Interviewer: The target is an SCP domain-containing protein from Phytophthora kernoviae, possibly just one domain of it: MLTASAAQGHSNDMATNNIFGHTGSDGSSMSERITAAGYVWQFAAENVAAGQVSVEAVMVSWMNSPGHRDNILNPSATMFGTALAINPGSTYVRYWTQNFASGSTESCS

The starting binder is a nanobody, numbered sequentially along its chain: QVQLQESGGGLVQPGGSLRLSCAASGLTFSTYDASWYRQAPGKERELVATTSSDGSSTQYADSVKGRFTISRDNAKNTVSLQMNSLKPEDTAVYYCNLERLLPGANAMYWGQGTQVTVSS

The predicted pose of the binder on its target:
Amino acid sequence: MLTASAAQGHSNDMATNNIFGHTGSDGSSMSERITAAGYVWQFAAENVAAGQVSVEAVMVSWMNSPGHRDNILNPSATMFGTALAINPGSTYVRYWTQNFASGSTESCS
Amino acid sequence: QVQLQESGGGLVQPGGSLRLSCAASGLTFSTYDASWYRQAPGKERELVATTSSDGSSTQYADSVKGRFTISRDNAKNTVSLQMNSLKPEDTAVYYCNLERLLPGANAMYWGQGTQVTVSS
């Protein structure tokens, strides 16, 4: 839940400000964004991608990349979220963010 | 499961030495940059020392240069901090941190910390 909010915020930032990567337009890092969303964590990770037209396409791309796949398959991750933002005027149009964390601040029900 | 376990903390007199160790398991340690941070009561966590994934680059906080040495052993999945000429101001909880920065894929881990107390 909190990781999904952080992921959506970063995708929105990339699309709106035409940036791509792990550094937000405000200079924020992955860890700063996840902490700012109210998450207390010992593990955090982030996958980003741009251009893929569907969740199925981006998941294939991430799973074919060892670094991205390691984040997806990490057994320490107990919470995760995937987000997309679209801006037809931006360089890549579609901006994907996936956040992962392990921590105690989200009570799952 | 990924685990980081710090050890080597304790009580030491000013001028003394301690060696901290962080053992990592459940990950490919050689792909991670490794760092030691510390946090004294009432203060923000601060970087003490960092070493690149292959050990070719190191950096130190000004307050510890010449006294502390970071090293890593990728065969044993450990990063260590040799602390010499300890001062009361070095009193803090010391944390191991691993970070992997790959294009489009970042990950970071913290250990639970080990207490270092420098007092007569």

How does it sit?

Designer: All structures and binding changes here are computed predictions, not measurements. The binder's CDR3 lies along a target strand, with N106, M108 and framework W110 pairing backbone to backbone with target E46, A44 and Q42. Binder G104 pairs likewise with target V48, and A105 rests against the helix carrying target G67 and H68.

Interviewer: The first step is N106->S/Y109->E. Binder N106 touches target H22 and M30 and makes backbone hydrogen bonds to E46 and N71, while binder Y109 leans on target F43 and hydrogen-bonds to N74. What happens?

Designer: The pair is predicted to be neutral, so the start remains the current lead. Serine keeps the backbone bonds and adds one to target H22, but loses M30. Glutamate still touches target F43 without bonding to N74. Gains elsewhere, such as binder V2 meeting target N74, may offset the losses.

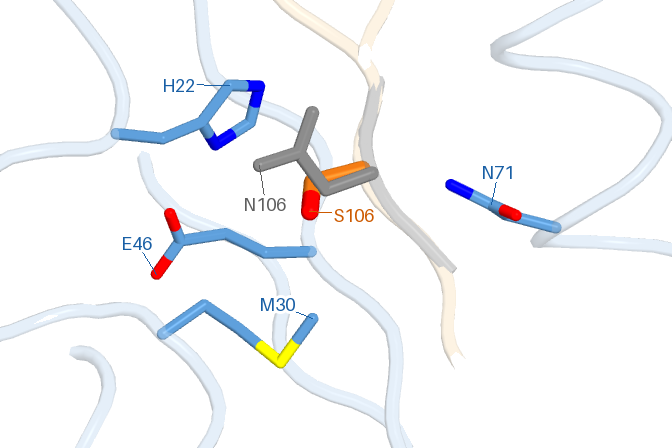
N106->S near target H22, M30, E46 and N71, with the old side chain gray, the new one orange and target residues blue. Dashes in these pictures mark polar contacts in a single prediction; the text counts only contacts that most of the models share.

Interviewer: What about R100->M/Y109->T? Binder R100 forms a salt bridge with target D70, and Y109 has its F43 and N74 contacts.

Designer: It scores about level with the current lead and is not kept. Methionine trades the salt bridge for contact with target G67, and binder T28 picks up a hydrogen bond to D70. Threonine 109 touches target F43 and bonds to the Q42 backbone. The salt bridge seems replaceable.

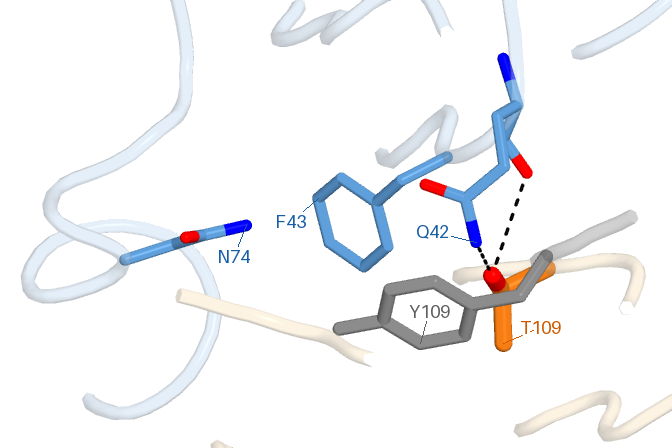
Y109->T beside target Q42, F43 and N74.

Interviewer: And Y109->H alone, changing the ring that meets target F43 and N74?

Designer: That comes out behind in the prediction, with no reliable placement of the binder. Histidine is shorter and more polar, so it may reproduce neither tyrosine's packing nor its reach, though the earlier pairs tolerate losing tyrosine.

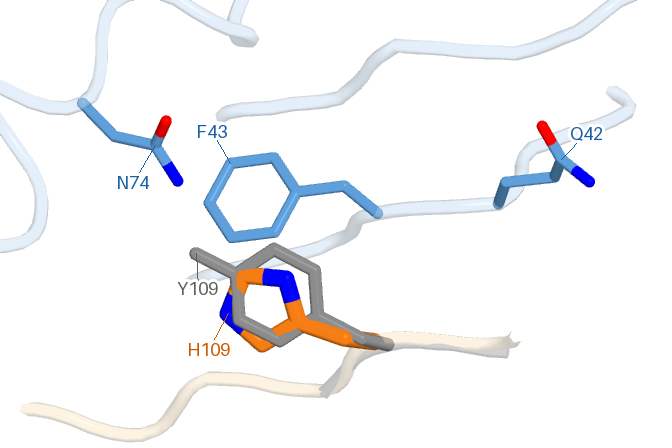
Y109->H with target Q42, F43 and N74.

Interviewer: Next is A105->Y. The alanine lies against target G67 and H68, with its backbone bonded to H22.

Designer: It is predicted to destabilize the complex. The pose becomes uncertain, so contacts offer no explanation, and the result speaks only for tyrosine in this version of the loop.

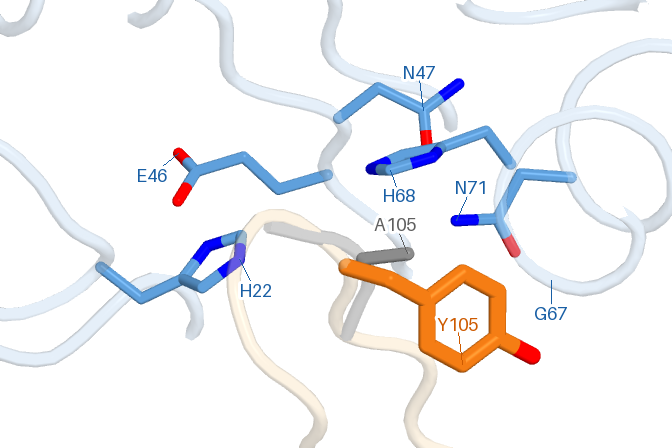
A105->Y among target H22, G67, H68 and N71.

Interviewer: How does G104->F/M108->L fare? Binder G104 makes backbone bonds to target H22, H68 and V48. M108 touches target S31 and W41 and pairs with A44.

Designer: It scores far below the current lead, without a dependable pose. Leucine may fit beside target W41 less well than flexible methionine, but I can't separate that from the change at 104.

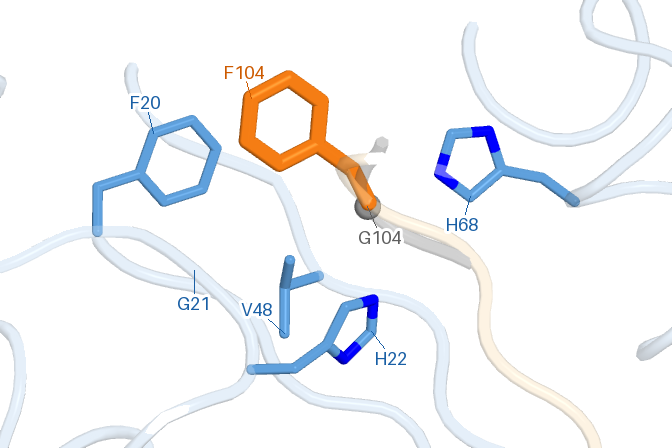
G104->F near target F20, H22, V48 and H68.

Interviewer: Take R100->V/G104->V, at the salt bridge to target D70 and the glycine bonded to H22, H68 and V48.

Designer: These mutations are predicted to be deleterious, and the binder's position is unresolved. Valine branches next to the backbone and might strain the loop at 104, although either mutation could be responsible.

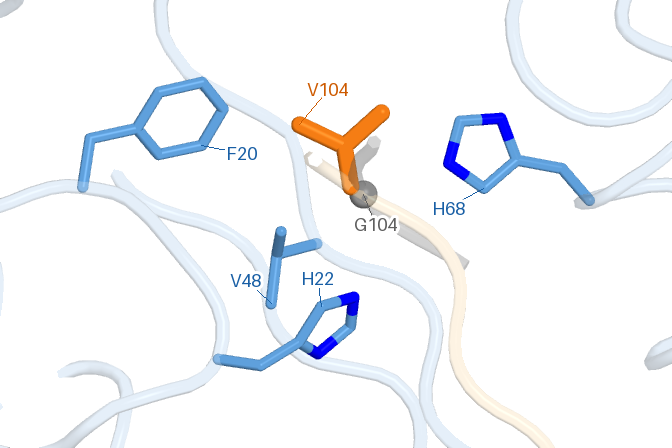
G104->V with target F20, H22, V48 and H68.

Interviewer: Then M108->L/Y109->V, where the old side chains meet target S31 and W41, and F43 and N74, respectively?

Designer: The prediction puts it far behind, with no trustworthy pose. Both steps containing leucine 108 drop sharply, which casts suspicion on it, though it never appears alone.

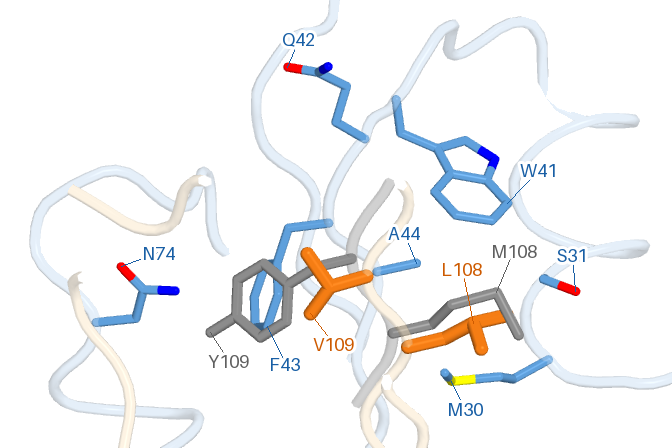
M108->L/Y109->V near target S31, W41, F43 and N74.

Interviewer: Consider R100->S/N106->I. The arginine pairs with target D70, and the asparagine sits by H22 and M30 while bonding to E46 and N71.

Designer: It scores below the current lead, and the docking is unclear. The neutral steps have polar residues at 106, so isoleucine might suit the spot beside target H22 poorly. Serine 100 could also contribute.

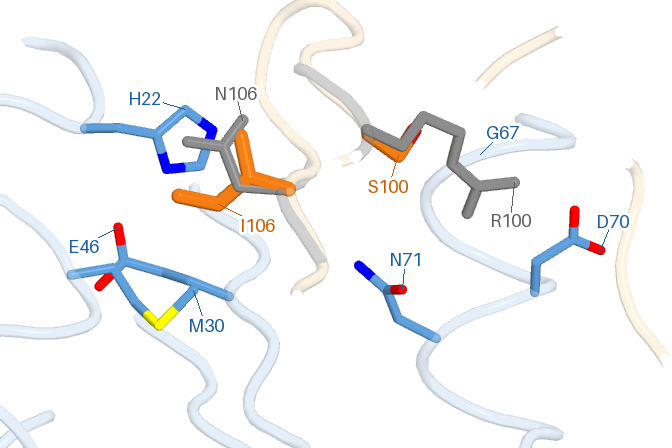
R100->S/N106->I with target H22, M30, E46, D70 and N71.

Interviewer: What of A107->I/M108->Y? Binder A107 only grazes target F43, A44, A45 and N71, while M108 lies against S31 and W41.

Designer: This is predicted to destabilize the complex strongly, leaving no settled pose. Both residues grow bulkier in the stretch that pairs with the target strand, and a rigid ring at 108 might disturb that pairing.

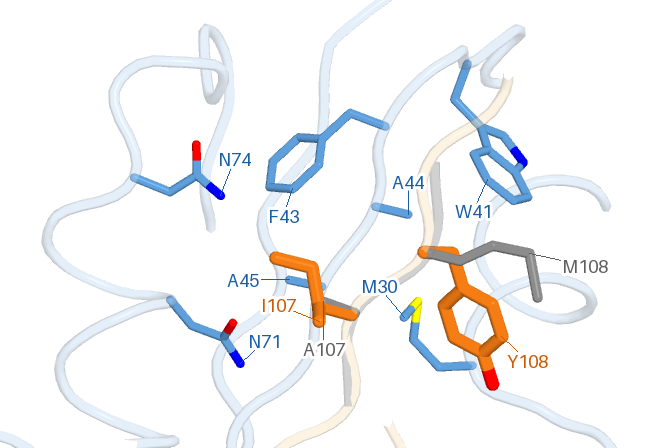
A107->I/M108->Y near target M30, W41, F43, A45 and N71.

Interviewer: Now R100->Y/A105->Q, replacing the partner of target D70 and the alanine against G67 and H68.

Designer: It comes out far behind. With no credible placement to inspect, I can't say whether the missing salt bridge, the new tyrosine or the polar glutamine matters most.

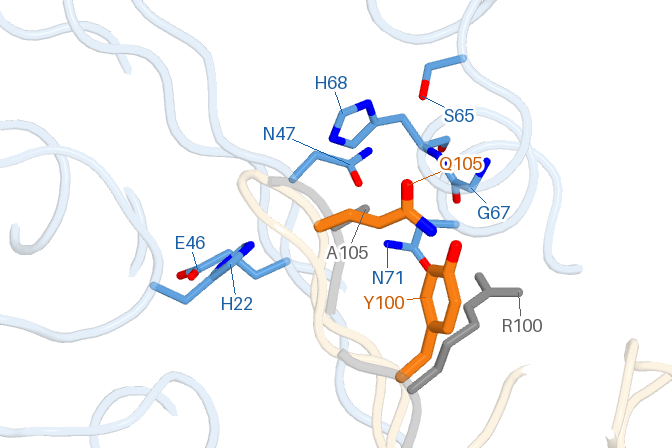
R100->Y/A105->Q with target H22, G67, H68 and N71.

Interviewer: How about G104->Y/A107->R? The glycine bonds through its backbone to target H22, H68 and V48, and the alanine brushes the strand around A45, plus N71.

Designer: The pair is predicted to stabilize the complex and becomes the current lead. Tyrosine keeps the backbone bonds and adds packing against target F20, G21 and V48. Arginine lies over target A45 and hydrogen-bonds to N71 and the G67 backbone. Binder L101 gains contact with target H22, while R100 loses its salt bridge. Covering a hydrophobic patch and reaching the helix could each help, and neither mutation is isolated.

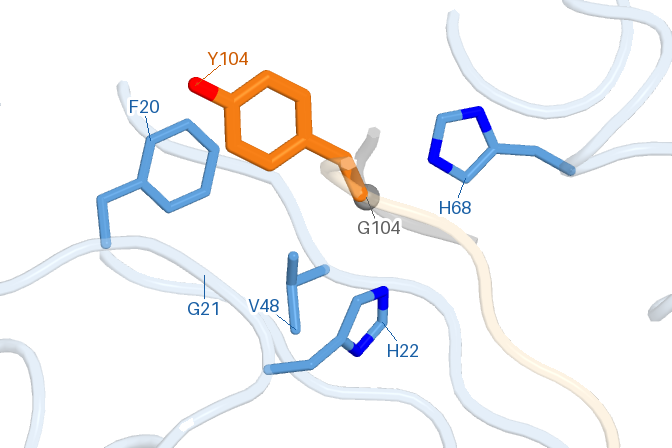
G104->Y beside target F20, G21, H22, V48 and H68.

Interviewer: On that design comes P103->F/M108->E. The proline just skims target G21 and H22, and the methionine still meets S31 and W41.

Designer: It is predicted to be strongly deleterious, with the pose in doubt. A charge against the ring of target W41 could be costly, and removing proline may loosen the loop.

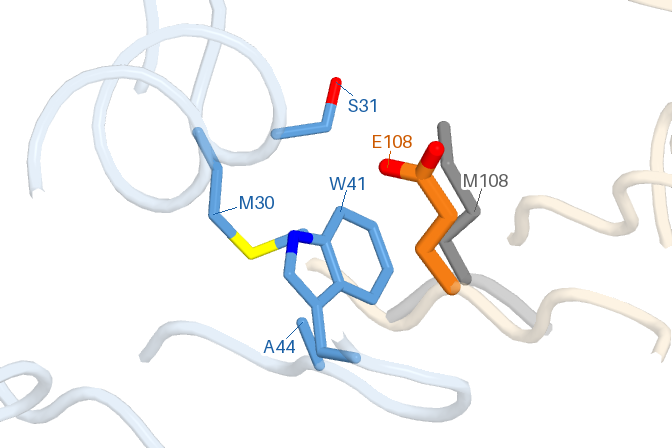
M108->E near target M30, S31, W41 and A44.

Interviewer: Next, S56->G/A105->Y/M108->V. Binder S56, in CDR2, has no lasting target contact. A105 touches target G67 and H68, and M108 touches S31 and W41.

Designer: This scores above the current lead and replaces it. Valine keeps target W41 and the A44 pairing, exchanging S31 for M30. Its branched shape favors strands, which may help here. Tyrosine 105 keeps alanine's partners, and glycine 56 stays out of contact. The backbone of binder L102 now bonds to target H22, while those of Y104 and N106 stop doing so. Tyrosine 105 alone comes out behind on the starting design, so its effect may depend on its neighbors, or the other mutations may outweigh it.

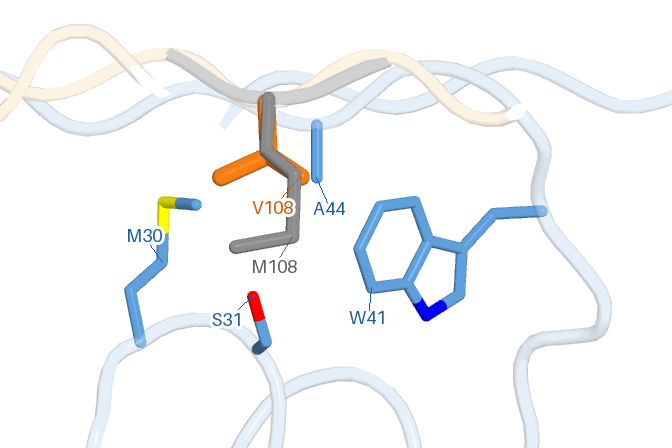
M108->V with target M30, S31, W41 and A44.

Interviewer: Then Y104->G/Y105->A/V108->M restores the starting residues there. At present, 104 covers target F20 and V48, 105 meets G67 and H68, and 108 meets M30 and W41.

Designer: It comes out far behind and is discarded. The strand pairing survives, but side-chain packing on target F20, V48, G67 and M30 disappears from these positions, as does the bond from binder L102 to target H22. That packing probably matters collectively, since R107 and G56 remain and don't sustain the result.

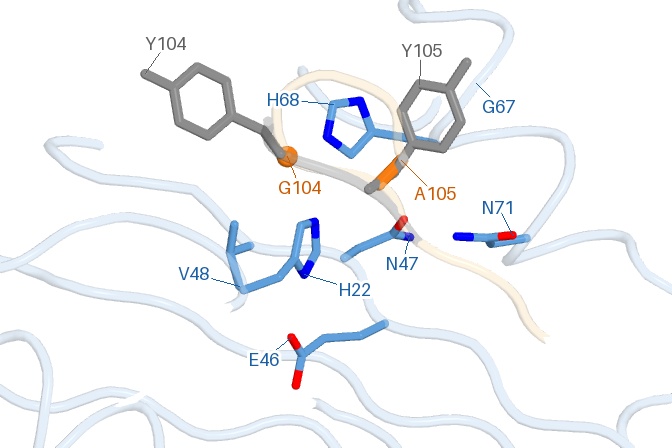
Y104->G/Y105->A among target H22, V48, G67 and H68.

Interviewer: What does P103->F/Y109->D do? The proline lightly touches target G21, H22 and V48, and the tyrosine holds F43 and N74.

Designer: It scores far below the current lead, with no convincing pose. A short, charged aspartate would cover little of target F43, but glutamate is tolerated in an earlier pair, so charge alone is a weak explanation. Phenylalanine 103 is also suspect, appearing in both large drops that involve this proline.

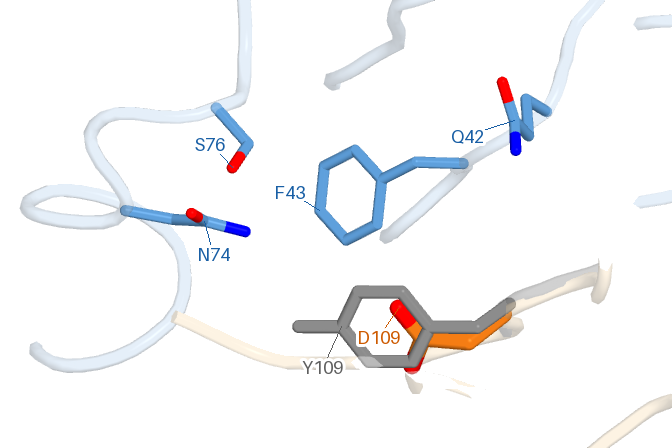
Y109->D near target Q42, F43, N74 and S76.

Interviewer: And Y104->L/Y105->A/N106->Y? The tyrosines meet target F20 and V48, and G67 and H68, while the asparagine touches H22 and bonds to E46 and N71.

Designer: The set is predicted to destabilize the complex greatly. Yet leucine still reaches target F20 and V48, and tyrosine 106 keeps the backbone bonds and adds M30. Alanine loses target G67, and binder L102 loses its H22 bond. The earlier reversion shares both losses, hinting that tyrosine 105 supports this loop, but the contacts only partly explain so large a drop.

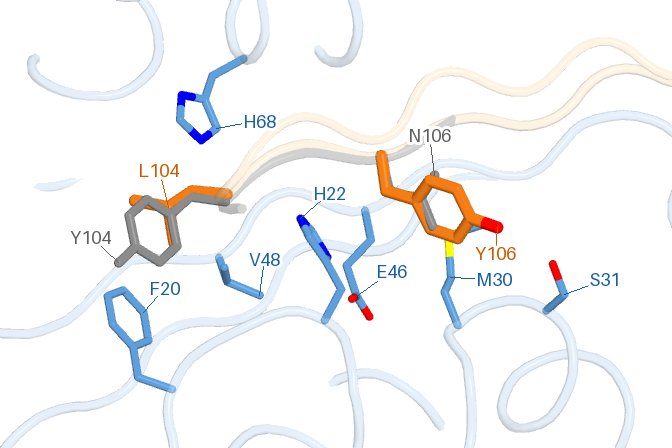
Y104->L/N106->Y with target F20, H22, M30, E46 and V48.

Interviewer: What about L102->E? The leucine contacts target H22 through a backbone hydrogen bond.

Designer: It is predicted to be beneficial and becomes the current lead. Glutamate keeps that bond and adds no contact, while binder Q1 loses its touch on target P75, so contacts don't explain the gain. A charged side chain may simply suit an exposed position better.

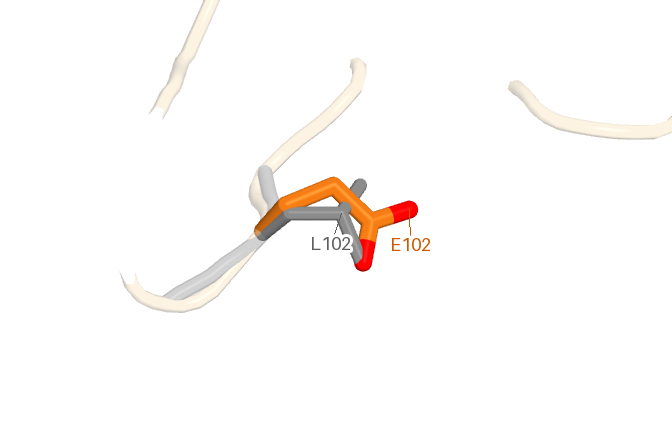
L102->E, with no target residue near enough to be drawn.

Interviewer: Which design is best overall?

Designer: That one, carrying S56->G/L102->E/G104->Y/A105->Y/A107->R/M108->V. It scores far above the start, with a confidently predicted interface: QVQLQESGGGLVQPGGSLRLSCAASGLTFSTYDASWYRQAPGKERELVATTSSDGGSTQYADSVKGRFTISRDNAKNTVSLQMNSLKPEDTAVYYCNLERLEPYYNRVYWGQGTQVTVSS

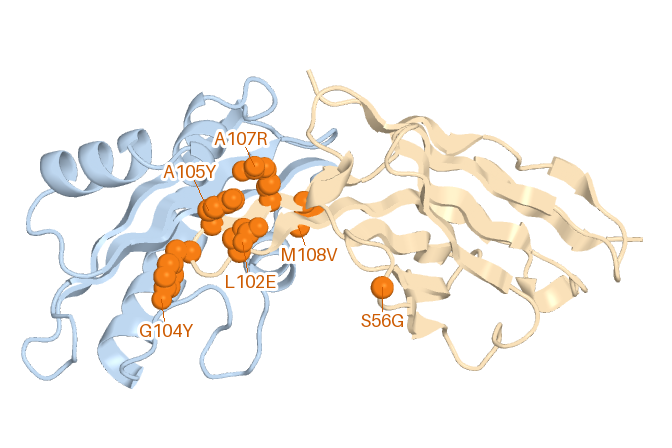
The final complex, target pale blue and binder pale orange, with side chains that differ from the start as orange spheres.

Interviewer: So what does this target want from a binder?

Designer: The predictions favor a CDR3 that pairs along the target strand, with binder 104, 106, 108 and 110 bonded to target V48, E46, A44 and Q42. Around that backbone, they favor tyrosine at 104 over target F20 and V48, arginine at 107 reaching G67 and N71, and compact valine at 108 against M30 and W41. Tyrosine at 105, against target G67 and H68, is favored only in that company. The best design also keeps a small polar residue at 106, tyrosine at 109 on target F43, and tryptophan at 110 on W41. Glutamate is preferred to leucine at 102, and the salt bridge to target D70 appears dispensable.

The predictions disfavor histidine at 109. They also caution against leucine, tyrosine or glutamate at 108, large hydrophobic residues at 106 and phenylalanine in place of P103, though those warnings all come from combined mutations.